The target is the Rho termination protein from unclassified Acidobacteriota.

Target sequence: MEWKDLEKMTVLKLREEALKFPEIEGVHGKNKEQLMDELAKSLGIEKPHVHFAEKVVHTKSDLKHKIKELKTERENVLQAHDHKKLHDVRRQVHKLKHEIRKIEAKAAHS

Starting binder: PTYEEALESLLETARQIAKDPSEELIFEALIAVNEVDDAADAEGMPESAYDIVGAADDFVHLAGESDDPKEQKRAAKNFLKRAEKILNN

Predicted starting complex, target first:
Amino acid sequence: MEWKDLEKMTVLKLREEALKFPEIEGVHGKNKEQLMDELAKSLGIEKPHVHFAEKVVHTKSDLKHKIKELKTERENVLQAHDHKKLHDVRRQVHKLKHEIRKIEAKAAHS
Amino acid sequence: PTYEEALESLLETARQIAKDPSEELIFEALIAVNEVDDAADAEGMPESAYDIVGAADDFVHLAGESDDPKEQKRAAKNFLKRAEKILNN
Repeated sequence: MEWKDLEKMTVLKLREEALKFPEIEGVHGKNKEQLMDELAKSLGIEKPHVHFAEKVVHTKSDLKHKIKELKTERENVLQAHDHKKLHDVRRQVHKLKHEIRKIEAKAAHS
Repeated sequence: PTYEEALESLLETARQIAKDPSEELIFEALIAVNEVDDAADAEGMPESAYDIVGAADDFVHLAGESDDPKEQKRAAKNFLKRAEKILNN
């Protein structure tokens, strides 16, 4: 199963599949993109690496999901004693947390 | 551990590295930075908690990349100064 197979599913179908994995919480409150990311992680499907888009990240929830992925990688890299990659992963986590704080500050101004 | 417990552990490890660095202590510091970051997330800590995490990351990156005990000690001492300023602000 590949990422594009998840893209073809409706949010209802993605939710049904996500309920099969107990590690995926809050399934009913997640949008299609969040469900695809969680399912891909639980199924071991790699997301297509595309973007280059420093502007790929769209919502607070997408940022939190990416942070969880990076924290799993952070643990793997820590145990591998790869200090350069560990620093890179921590910087990415910090950058995404900073983006979340910007979104929260903007929302408080509403 | 709580954010305060994790932070105190990180600070103590940094103090030990400032006196007598070793690969084992630096690895403990690498783990401790992750623990502080995770505890800050779990408790919803303010931005200053994450400023300390950033300073700690700079420290463990410099110390982990270095083979020179003098550089490792200096990185720890600089982190302790930065953390004190942030905590006293």

All structures were model-generated, and the binding effects were predicted from them rather than measured.

## Step 1: Phe27, Tyr50 and His61

The binder received lysine in place of Phe27, glycine in place of Tyr50 and tyrosine in place of His61. On the target, Phe27 had rested against Leu78 and His81, Tyr50 against Lys97, and His61 against His87.

With these mutations, predicted binding suffered. Tyr61 lay against the target's His83, Lys84 and His87, but Lys27 and Gly50 hardly reached the surface. The lost aromatic packing may have outweighed that gain.

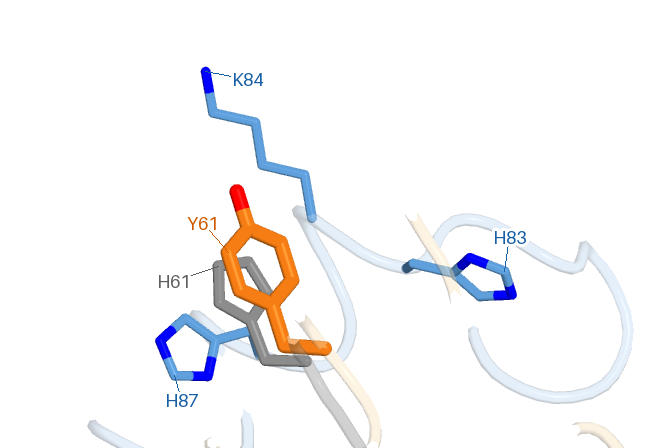
Tyrosine (orange) in place of the binder's His61 (gray), with the target's His83, Lys84 and His87 (blue). Dashes in these pictures mark polar contacts in a single prediction; some don't hold up in repeat predictions, and the text doesn't count them.

## Step 2: Glu47

Glutamine went in place of the binder's Glu47, which only grazed the target's Arg101.

For this variant, the computed affinity held steady, and the starting design remained the running best. Gln47 was just as peripheral, suggesting that the charge had contributed little.

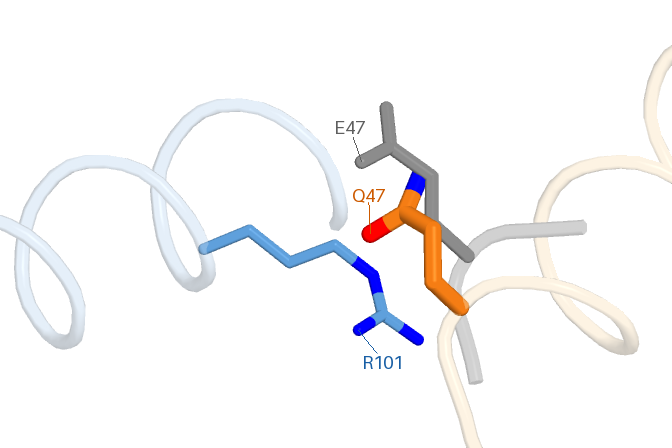
Glutamine in place of Glu47, near the target's Arg101.

## Step 3: Glu47 again

Next came aspartate in place of Glu47, shortening the acid that brushed the target's Arg101.

Computationally, this binder bound comparably to the running best, and it was not kept. Asp47 did form a salt bridge with Arg101, but an exposed ion pair may barely repay the cost of shedding water.

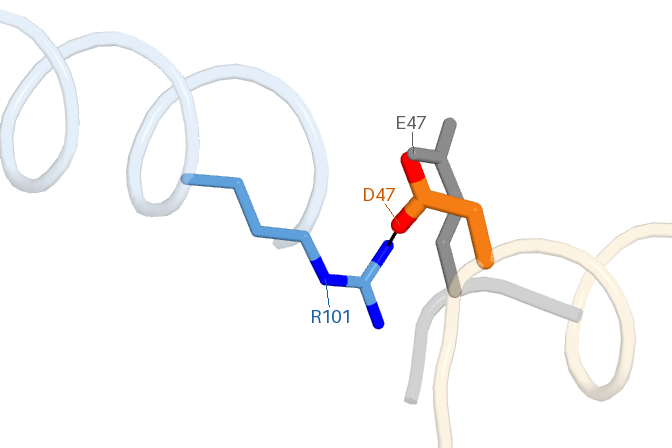
Aspartate in place of Glu47, with the target's Arg101.

## Step 4: Gln16, Phe27 and Tyr50

The binder took lysine in place of Gln16, alanine in place of Phe27 and glycine in place of Tyr50. Gln16 had no lasting target contact, while Phe27 covered the target's Leu78 and His81, and Tyr50 its Lys97.

Modelled binding suffered, and the complex could not be placed reliably. As in step 1, both rings were gone, which hints at lost packing without singling out either.

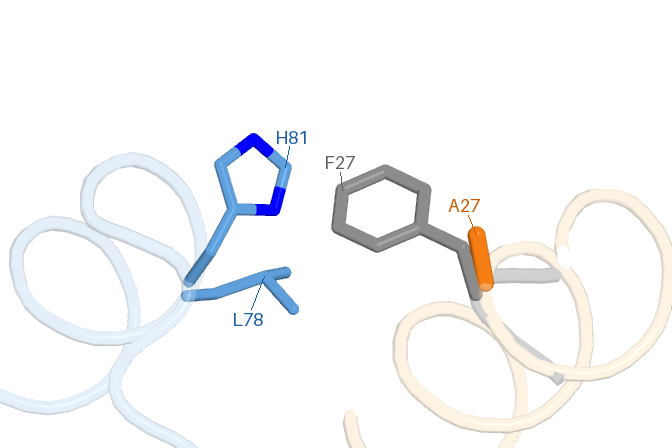
Alanine in place of Phe27, with the target's Leu78 and His81.

## Step 5: Asp41 and Tyr50

Glutamate went in place of the binder's Asp41, which paired with the target's Lys71 and Lys97, and phenylalanine in place of Tyr50, which leaned on Lys97.

For this variant, the predicted affinity declined. Glu41 kept its partners and Phe50 shifted to the target's Arg101. The binder's Asp38 gained a salt bridge to Lys97, while its Asp37 lost that to Arg74. Even conservative mutations may have unsettled this charged network.

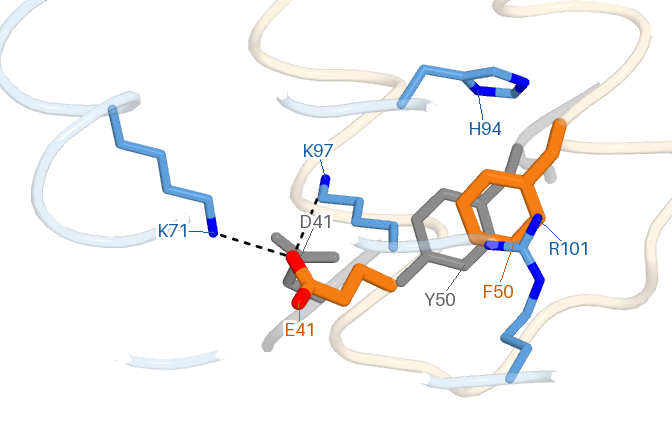
Glutamate in place of Asp41 and phenylalanine in place of Tyr50, with the target's Lys71, Lys97 and Arg101.

## Step 6: Glu47 and His61

The binder received arginine in place of Glu47, which skimmed the target's Arg101, and isoleucine in place of His61, which sat against the target's His87.

Computationally, it bound less favorably than the running best. No dependable pose emerged, so repulsion from Arg101 and lost ring packing are only possible explanations.

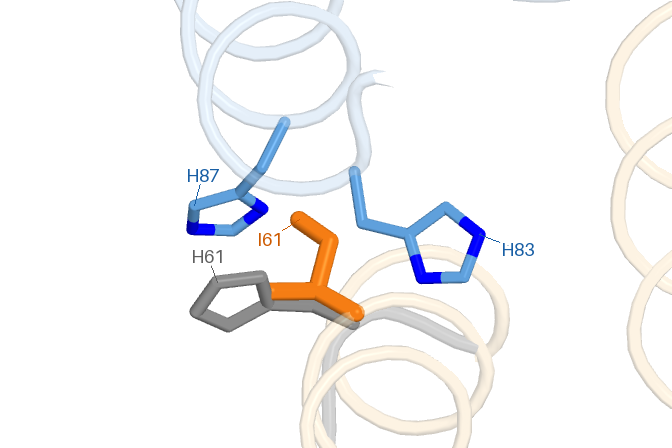
Isoleucine in place of His61, laid onto the earlier pose beside the target's His83 and His87.

## Step 7: Asn34, Asp41 and Asp57

Tryptophan went in place of both Asn34 and Asp41, and phenylalanine in place of Asp57. On the target, Asn34 had touched Arg74 and hydrogen-bonded to Arg90, Asp41 had paired with Lys71 and Lys97, and Asp57 had bonded to His87 and Arg90.

Here predicted binding suffered badly, with no trustworthy pose. Bulky rings probably crowded the interface and left the target's basic groups without partners.

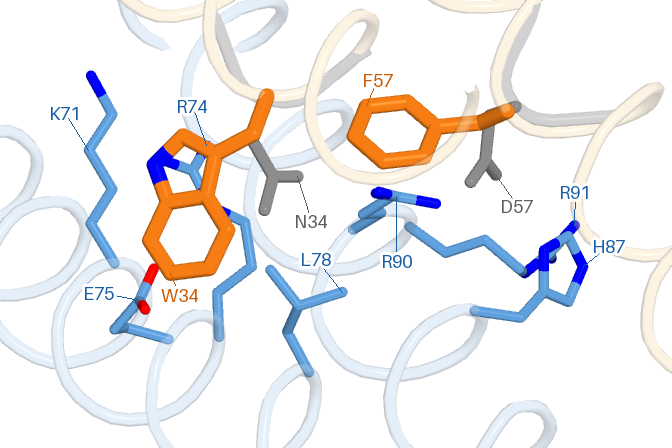
Tryptophan in place of Asn34 and phenylalanine in place of Asp57, laid onto the earlier pose near the target's Arg74, His87 and Arg90.

## Step 8: Asn34, Glu47 and Asp57

The binder took glutamate in place of Asn34, phenylalanine in place of Glu47 and glutamine in place of Asp57. Asn34 and Asp57 had both held the target's Arg90, while Glu47 lay loosely by its Arg101.

For this variant, the computed affinity declined sharply, and its placement was uncertain. As in step 7, Arg90's partners had been altered, a plausible common cause.

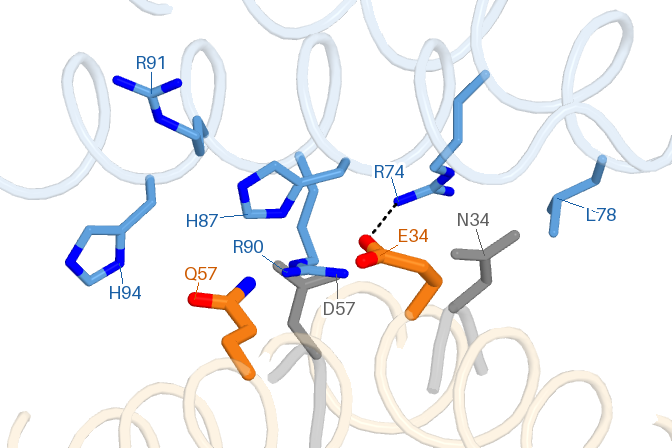
Glutamate in place of Asn34 and glutamine in place of Asp57, with the target's Arg74, His87 and Arg90.

## Step 9: Gly54 and Asp58

In the binder's third helix, tyrosine went in place of Gly54, which had no stable target contact, and serine in place of Asp58, which just reached the target's His87.

Computationally, this binder bound more favorably than the running best and replaced it. Tyr54 packed against the target's His94, whereas Ser58 held nothing. The ring probably filled vacant space, though neither mutation was tested alone.

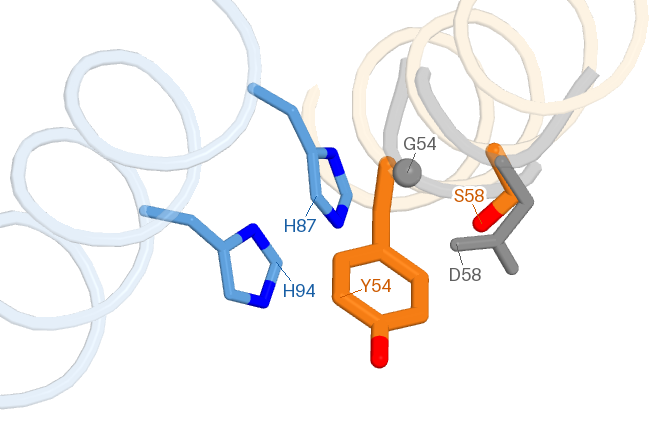
Tyrosine in place of Gly54 and serine in place of Asp58, with the target's His87 and His94.

## Step 10: Glu47, Tyr50 and Ser58

Glutamine went in place of Glu47, glycine in place of Tyr50 and aspartate back in place of Ser58. In the running best, Glu47 formed a salt bridge with the target's Arg101, Tyr50 leaned on that arginine, and Ser58 was free.

With this combination, predicted binding improved, and all three were carried forward. Gln47 hydrogen-bonded to Arg101, and Gly50 scarcely met the target's His94. The binder's Asp57 and Asp58 now paired with the target's Arg91, and Tyr54 packed against it, which may explain the gain. Gly50, present in the losses of steps 1 and 4, was evidently tolerable here, with Phe27 and Tyr54 present.

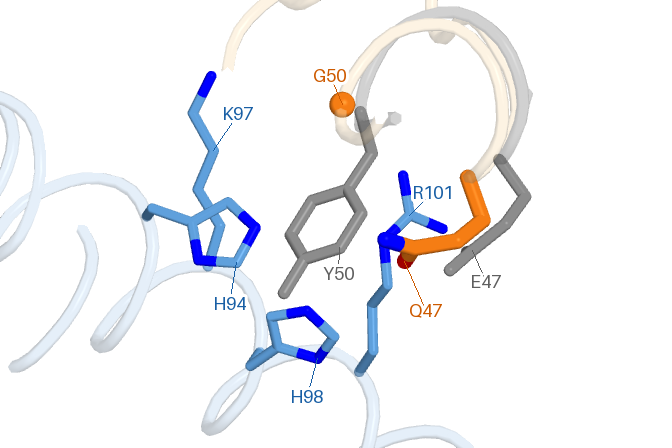
Glutamine in place of Glu47 and glycine in place of Tyr50, with the target's His94, Lys97 and Arg101.

## Step 11: Gly50, Tyr54 and Asp57

The binder received isoleucine in place of Gly50, phenylalanine in place of Tyr54 and threonine in place of Asp57. On the target, Gly50 had grazed His94, Tyr54 had covered Arg91 and His94, and Asp57 had bonded to His87, Arg90 and Arg91.

For this variant, the expected affinity declined. Ile50 reached the target's Arg101 and Phe54 kept His94, but Thr57 merely rested on Arg90, and Asp58 lost its salt bridge too. Losing the charge pairing around Arg90 and Arg91 seems the likeliest cause.

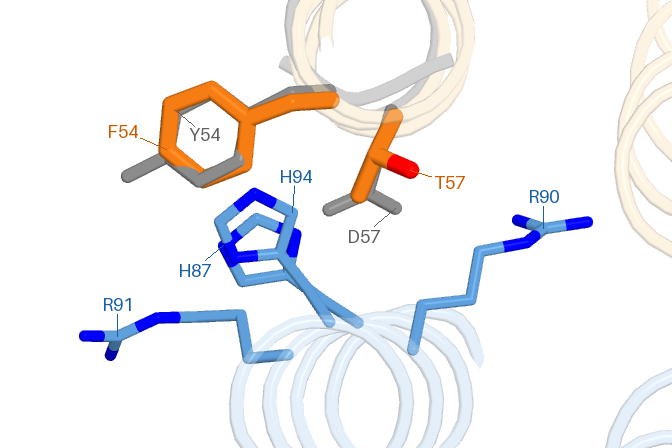
Threonine in place of Asp57 and phenylalanine in place of Tyr54, with the target's His87, Arg90, Arg91 and His94.

## Step 12: Phe27 and Asn34

Valine went in place of Phe27, which lay on the target's Leu78 and His81, and tyrosine in place of Asn34, which hydrogen-bonded to its Arg74 and Arg90.

Computationally, this binder bound far less favorably than the running best and found no convincing pose. Valine may have been too small for its patch, or tyrosine too large between the arginines.

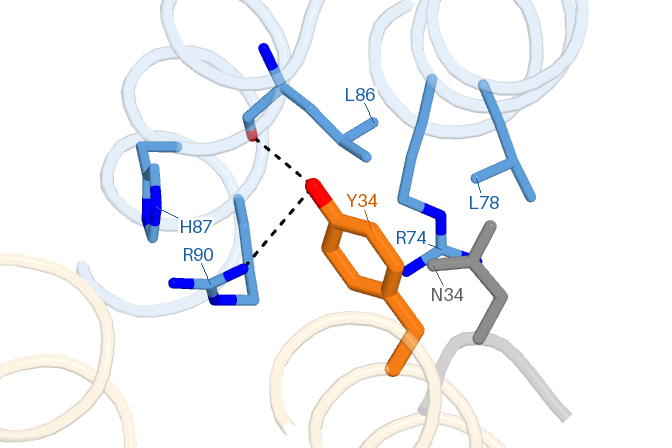
Tyrosine in place of Asn34, with the target's Arg74, Leu78 and Arg90.

## Step 13: Asn34 and Asp38

The binder took phenylalanine in place of Asn34, its link between the target's Arg74 and Arg90, and glutamine in place of Asp38, which paired with the target's Lys71 and Arg74.

With this pair, modelled binding suffered severely. The contacts could not be read reliably, but lost hydrogen bonding and lost charge could both have contributed.

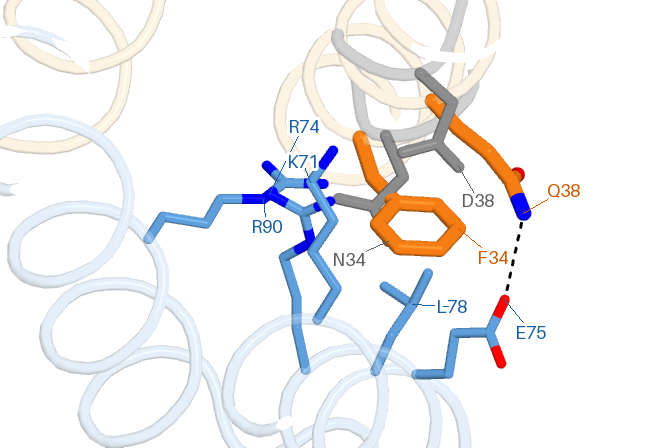
Phenylalanine in place of Asn34 and glutamine in place of Asp38, with the target's Lys71, Arg74 and Arg90.

## Step 14: Asn34 alone

The only mutation was glutamate in place of Asn34, whose amide bonded to the target's Arg74 and Arg90.

For this variant, the predicted affinity declined steeply, leaving no credible pose. An acid between arginines looks attractive, yet every replacement at position 34 was larger than asparagine and accompanied a large loss. Size and hydrogen-bond geometry probably mattered more than charge.

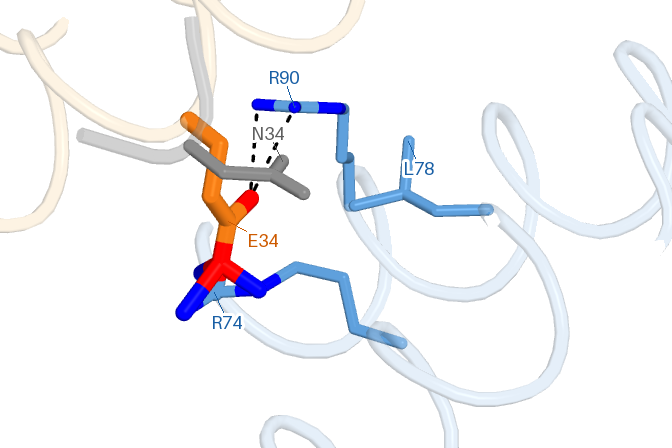
Glutamate in place of Asn34, with the target's Arg74, Leu78 and Arg90.

## Step 15: Glu23, Glu43 and Val60

Lysine went in place of Glu23, leucine in place of Glu43 and serine in place of Val60. Neither glutamate consistently touched the target, and Val60 only brushed its Arg90.

Computationally, this binder compared favorably with the running best and succeeded it. Ser60 hydrogen-bonded to Arg90, while Lys23 and Leu43 stayed off the interface. The binder's Asp37 and Met45 gained contacts with the target's Lys97, although Asn34 lost its hydrogen bond to Arg74. The new hydroxyl plausibly helped, but its effect was not isolated.

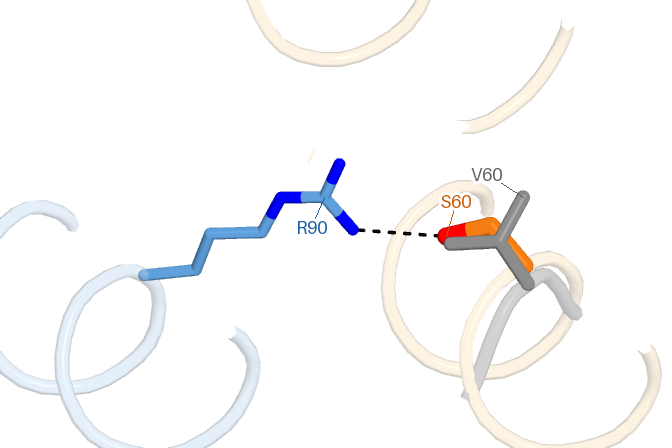
Serine in place of Val60, with the target's Arg90.

## Step 16: Met45

Aspartate went in place of Met45, a binder loop residue lying against the target's Lys97 and Ile100.

With this mutation, predicted binding improved, and it was kept. Asp45 formed salt bridges with the target's Lys97 and Arg101 and a backbone hydrogen bond with Arg101. Matching those charges apparently outweighed losing the Ile100 contact and Gln47's hydrogen bond.

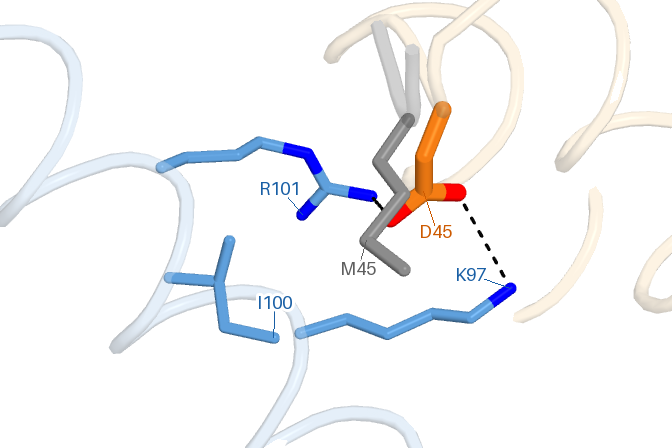
Aspartate in place of Met45, with the target's Lys97, Ile100 and Arg101.

## What the target wants

The best design carried Lys23, Leu43, Asp45, Gln47, Gly50, Tyr54 and Ser60. It was predicted to bind far better than the start, through a confidently modelled interface.

Final binder: PTYEEALESLLETARQIAKDPSKELIFEALIAVNEVDDAADALGDPQSAGDIVYAADDFSHLAGESDDPKEQKRAAKNFLKRAEKILNN

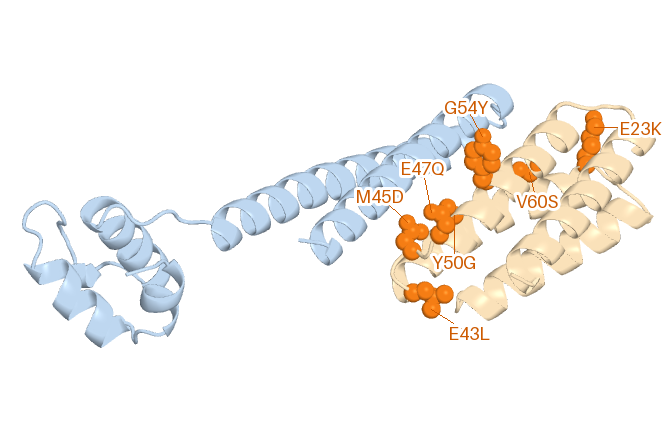
The final complex, with the target pale blue, the binder pale orange and the mutated side chains as orange spheres.

The predictions favor short acids along this basic, helical face: aspartates at binder positions 37, 38, 41 and 45 for the target's Lys71, Arg74, Lys97 and Arg101, and at 57 and 58 for its Arg90 and Arg91. Around Arg90 they favor small polar groups, above all the binder's Asn34 and probably Ser60. Rings appear to suit position 27, against the target's Leu78 and His81, and position 54, against its Arg91 and His94.

They argue most clearly against enlarging Asn34, even to an acid. Less certainly, since those mutations came in groups, they also disfavor removing the ring of Phe27 or neutralizing Asp38, Asp41 or Asp57.